Editing a nanobody against an Acidimicrobiales transcriptional repressor

The starting design is a 122-residue nanobody that sits on a largely helical surface of a transcriptional repressor from Acidimicrobiales. All structures and binding outcomes here are computed predictions, not measurements.

Target sequence: MSGHPDHLDASAILARLRIDGARVTASRVAVVEELVGSPTHHLTASELLESLRVHRPGFQESTVYRTLDRLVEVGAVTRIEVDGGPAVFHLASAAHHHVVCERCGRVVGVPASLLDAVAARLRRDHGFELRADAVTLPGRCVDCETEHPADVGGHGAGG

Starting nanobody, numbered sequentially along its chain: QVQLQESGGGLVQAGGSLRLSCAVSGSSLSGYIMDWYRQAPGKQRELVASLYRGGTTRYADSVKGRFTITRDNAKNTVYLQMNSLKPEDTAVYYCHAIEDVDDDDDYAEQYWGQGTQVTVSS

The binder's CDR2 loop surrounds target Asp69, making backbone hydrogen bonds to it through Arg53, Gly54, Gly55 and Thr56, while Tyr52 lies against target Tyr65, Arg66 and Asp69. Ile33 of CDR1 also meets target Arg66, and Asp102 of the acidic CDR3 pairs with target Arg28 and Arg70. Each candidate is compared with the parent sequence, the best design up to that point.

The first candidate, Tyr52→Lys/Gly54→Arg, is predicted to destabilize the complex. It has no reliable pose, so only the parent's contacts can suggest why. Lysine gives up the aromatic ring resting on target Tyr65 and Arg66, and arginine may crowd the turn that bonds to target Asp69 and Arg79.

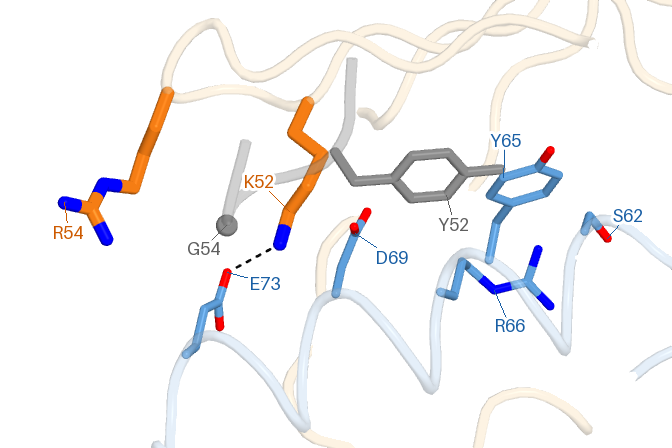
Tyr52→Lys/Gly54→Arg, with old side chains gray, new ones orange, and target residues including Tyr65, Arg66 and Asp69 blue. Only one of the repeated predictions is pictured each time, with dashes for its possible hydrogen bonds; the discussion ignores those that don't recur across predictions.

Bearing Gly54→Ser/Thr57→Asp, the binder is expected to bind less strongly. The parent's Thr57 only grazes target Tyr65, but an aspartate would add negative charge to a loop that holds target Asp69. Serine might also disturb the turn. Without a dependable structure, the cause stays open.

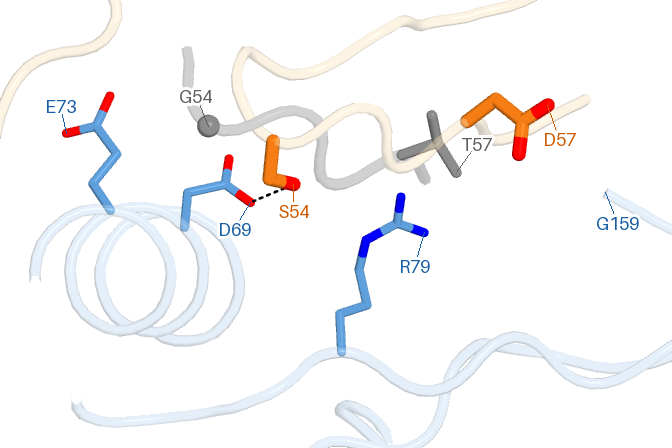
Gly54→Ser/Thr57→Asp with target Asp69, Glu73 and Arg79.

Here Arg53→Leu/Asp100→Gly/Asp104→Glu is examined, and predicted binding is diminished. Leucine cannot keep Arg53's salt bridge to target Glu73, and lengthening Asp104 may upset its hydrogen bond to target Thr63. These costs may outweigh relief from like-charge pairs, such as binder Asp100 near target Asp69, though the new contacts are uncertain.

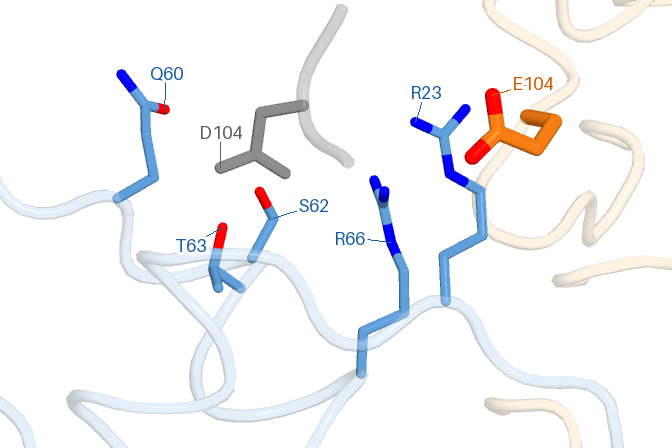
Asp104→Glu laid onto the parent's pose, with target Gln60, Thr63 and Arg66.

The candidate Arg53→Leu/Gly54→Trp/Arg58→Asn destabilizes the modelled complex. It removes the arginines that pair with target Glu73 and Glu61 and puts the largest side chain into a close-fitting turn. Any of these could explain why it finds no convincing placement.

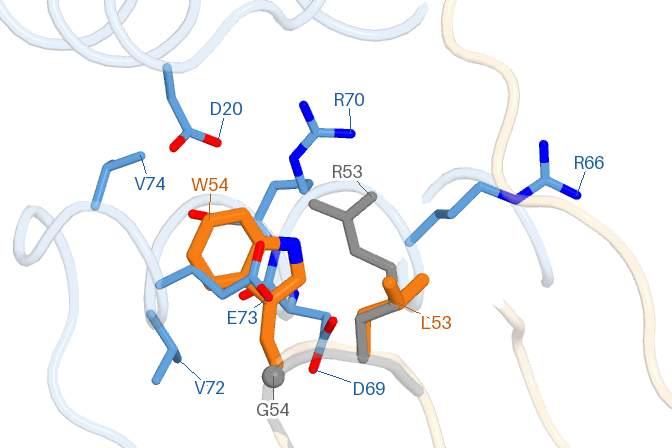
Gly54→Trp and Arg53→Leu on the parent's pose, with target Asp69, Arg70 and Glu73.

With Asp102→Glu/Asp104→Tyr, the binder is predicted to bind more weakly. Asp102 bridges to target Arg28 and Arg70 and hydrogen bonds to the backbone of target Arg23. Glutamate keeps the charge but changes its reach, while tyrosine may fit poorly by target Gln60 and Thr63. No trustworthy pose distinguishes these possibilities.

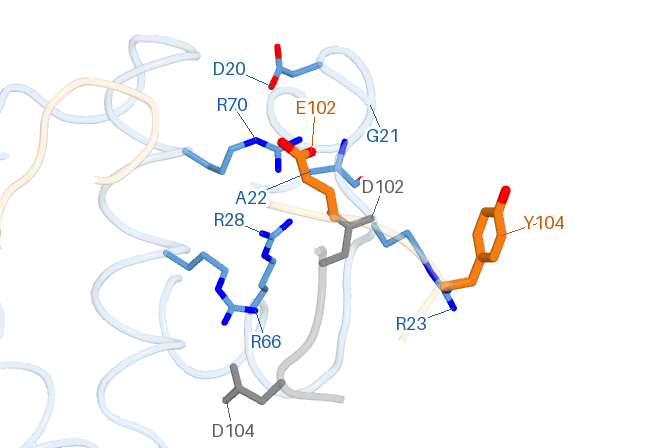
Asp102→Glu/Asp104→Tyr on the parent's pose, with target Arg23, Arg28 and Arg70.

Next comes Tyr52→Ser/Asp103→Ser, which diminishes computed binding. The pose is unresolved, but in the parent Asp103 only brushes target Thr25 and Arg66, whereas Tyr52 lies along the target helix. Losing the ring seems the likelier cause.

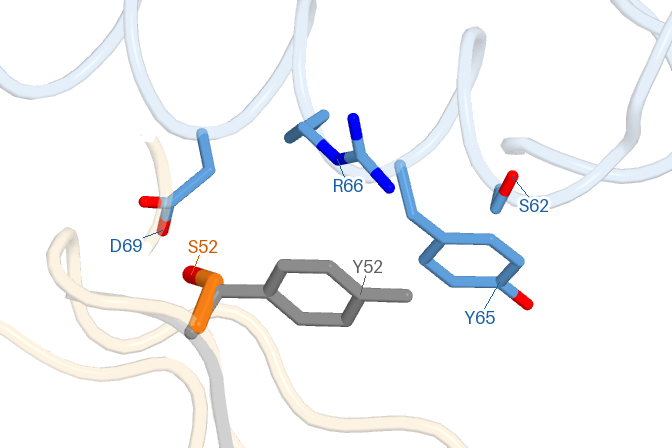
Tyr52→Ser on the parent's pose, with target Tyr65, Arg66 and Asp69.

The predicted outcome of Gly54→Lys/Thr57→Ala/Arg58→Tyr is a less stable complex. Tyrosine might still lean on target Tyr65, but it cannot reproduce Arg58's salt bridge with target Glu61, and lysine may be too long for the turn. Neither idea can be checked against a reliable pose.

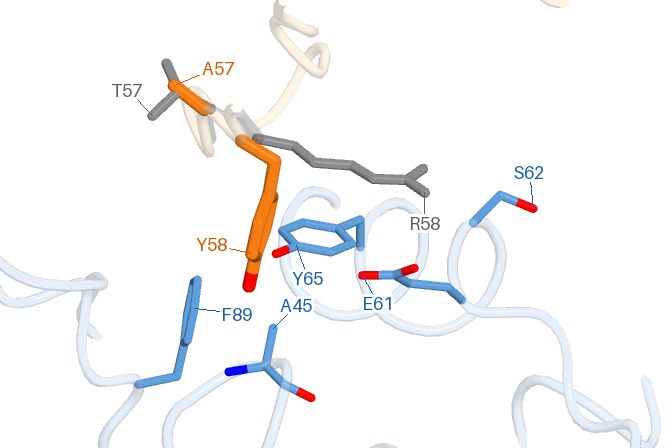
Arg58→Tyr and Thr57→Ala on the parent's pose, with target Glu61, Tyr65 and Phe89.

Bearing Gly54→Ala/Val101→Ile/Asp105→Glu, the binder is predicted to bind far more strongly. Ala54 keeps the backbone hydrogen bonds to target Asp69 and Arg79 and adds packing against Asp69 and Glu73, suggesting that a methyl group fits the available space. Glu105 forms a salt bridge with target Arg23, where the shorter aspartate had no lasting contact, and Ile101 only skims target Arg66. No edit can be credited alone, and all three pass into the new parent sequence.

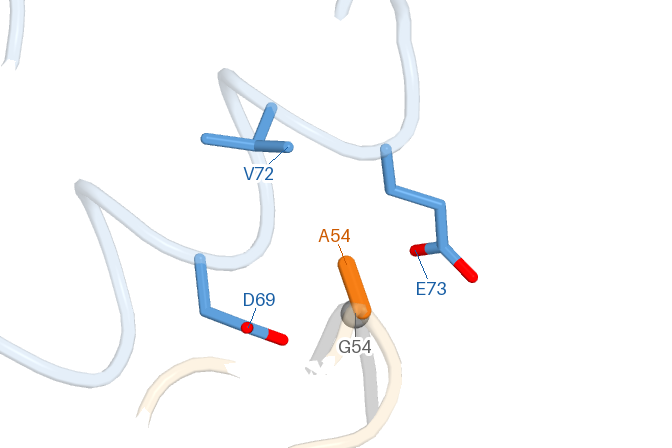
Gly54→Ala with target Asp69, Val72 and Glu73.

Here Ile101→Tyr/Tyr107→Asn is examined, and predicted binding is enhanced. Tyr101 turns a glancing contact with target Arg66 into packing and a backbone hydrogen bond, while position 107 has no persistent contact before or after. CDR3 appears to resettle: Asp100 gains salt bridges to target Arg28 and Arg70, and Asp102 takes over from Glu105 in pairing with target Arg23. Both edits are carried forward in the parent sequence.

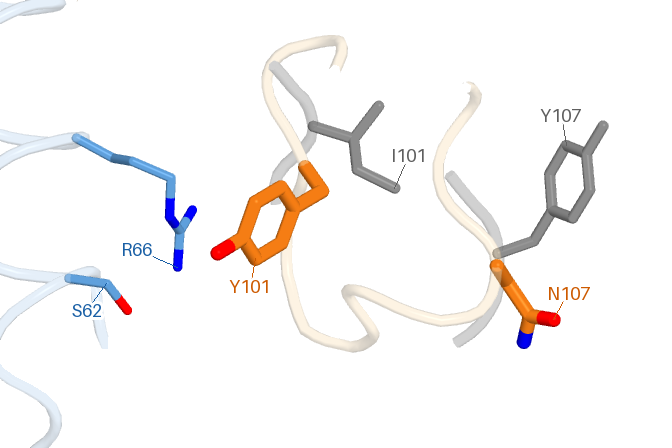
Ile101→Tyr/Tyr107→Asn with target Ser62 and Arg66.

The candidate Tyr52→Arg/Thr56→Asp greatly destabilizes the modelled complex. In the parent, Thr56 nestles against target Tyr65 and Phe89 and hydrogen bonds to Asp69 and Arg79. An aspartate there would probably repel target Asp69, and the Tyr52 ring is lost as well. No clear binding arrangement emerges.

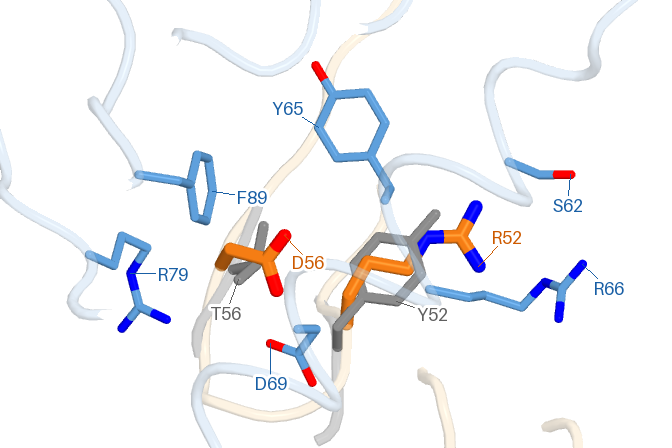
Tyr52→Arg/Thr56→Asp on the parent's pose, with target Tyr65, Asp69, Arg79 and Phe89.

With Tyr52→Asn/Arg53→Asp, the binder is expected to bind far less strongly. Asparagine offers much less packing surface than tyrosine, and reversing the charge at 53 trades a salt bridge with target Glu73 for likely repulsion from Glu73 and Asp69. This reading rests on the parent, since the candidate cannot be placed with confidence.

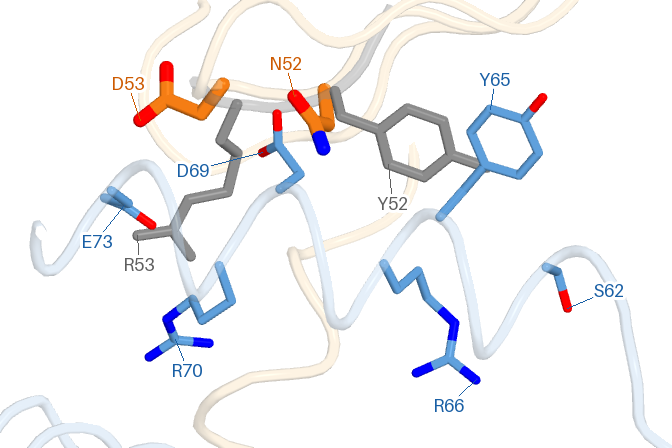
Tyr52→Asn/Arg53→Asp on the parent's pose, with target Tyr65, Asp69, Arg70 and Glu73.

Next is Arg58→Gln/Asp100→Asn/Asp102→Leu, which sharply diminishes computed binding. Gln58 still rests on target Tyr65 but loses the salt bridge to Glu61. Asn100 gives up bridges to target Arg28, Arg66 and Arg70, and Leu102 the one to Arg23. Binder Tyr101 also loses its hydrogen bond to target Arg66. Together, these losses suggest that complementary charge does much to hold the interface.

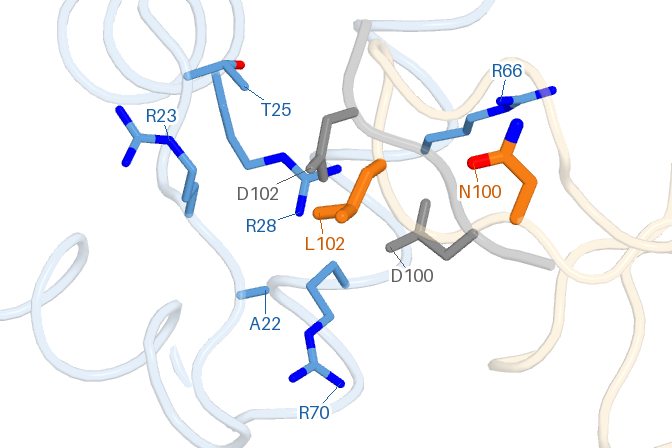
Asp100→Asn and Asp102→Leu with target Arg23, Arg28, Arg66 and Arg70.

The predicted outcome of Ala54→Gly/Tyr101→Ile/Glu105→Asp is a much less stable complex, with no dependable pose. These reversions remove the methyl lying against target Asp69, Val72 and Glu73 and the tyrosine on target Arg66. Because Glu105 has no lasting contact in the parent, the other two edits are the likelier causes.

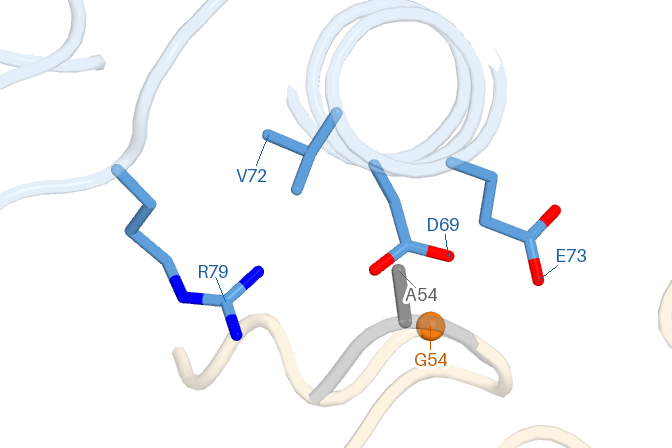
Ala54→Gly with target Asp69, Val72, Glu73 and Arg79.

Bearing Tyr101→Val/Asp102→Gln, the binder is predicted to bind far more weakly. Val101 loses the hold on target Arg66 and merely brushes Arg28. Gln102 lies against target Ala22 and Arg70, without the salt bridge to Arg23. Binder Asp100 also loses its bridge to target Arg28, and binder Arg58 its contact with target Ser62. Elsewhere in CDR3, Glu105 now pairs with target Arg66 and Asp103 meets target Arg23, but these gains apparently do not compensate.

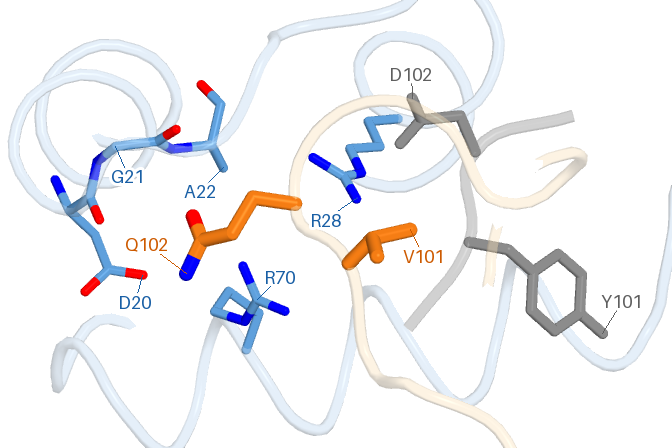
Tyr101→Val/Asp102→Gln, with the parent laid onto the candidate's pose, beside target Ala22, Arg28 and Arg70.

Here Ala54→His/Gly55→Tyr is examined, and predicted binding is greatly diminished. Both positions make backbone hydrogen bonds to target Asp69 in the parent. Two rings probably crowd this turn or change its shape, although no reliable structure shows how.

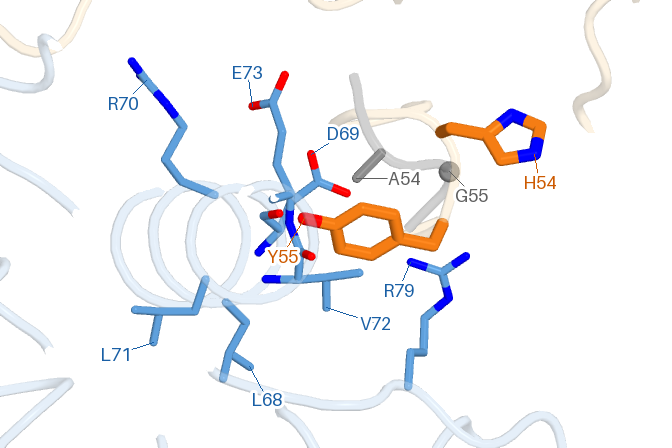
Ala54→His/Gly55→Tyr on the parent's pose, with target Asp69, Val72, Glu73 and Arg79.

The best design overall carries Gly54→Ala/Val101→Tyr/Asp105→Glu/Tyr107→Asn. It is predicted to bind far better than the starting design, and its interface is modelled with confidence.

Final sequence: QVQLQESGGGLVQAGGSLRLSCAVSGSSLSGYIMDWYRQAPGKQRELVASLYRAGTTRYADSVKGRFTITRDNAKNTVYLQMNSLKPEDTAVYYCHAIEDYDDDEDNAEQYWGQGTQVTVSS

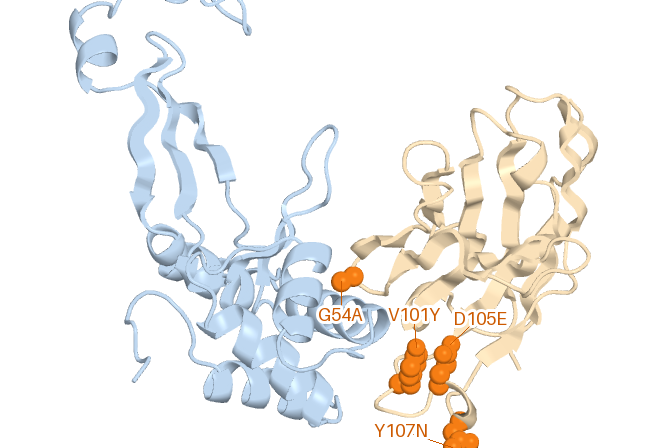
The whole final complex, with the target pale blue, the binder pale orange and side chains that differ from the start as orange spheres.

Against this target, the predictions favor a compact CDR2 turn, binder positions 53 to 56, hydrogen bonded around target Asp69. The preferred side chains are an aromatic Tyr52 along the helix, a methyl at Ala54, none at Gly55 and a small, neutral Thr56. Binder Arg53 and Arg58 flank the turn and pair with target Glu73 and Glu61. In CDR3, the predictions favor Tyr101 against target Arg66, with the negative charges of Asp100 and Asp102 facing target Arg23, Arg28, Arg66 and Arg70. Binder positions 105 and 107 end with no stable contact, so their contribution is unclear.

Every candidate combines edits, so these preferences are inferences. Taken together, the predictions argue against removing the ring at 52 or 101, putting bulky side chains at 54 or 55, adding acidic residues to CDR2, and neutralizing the charges at 53, 58, 100 and 102.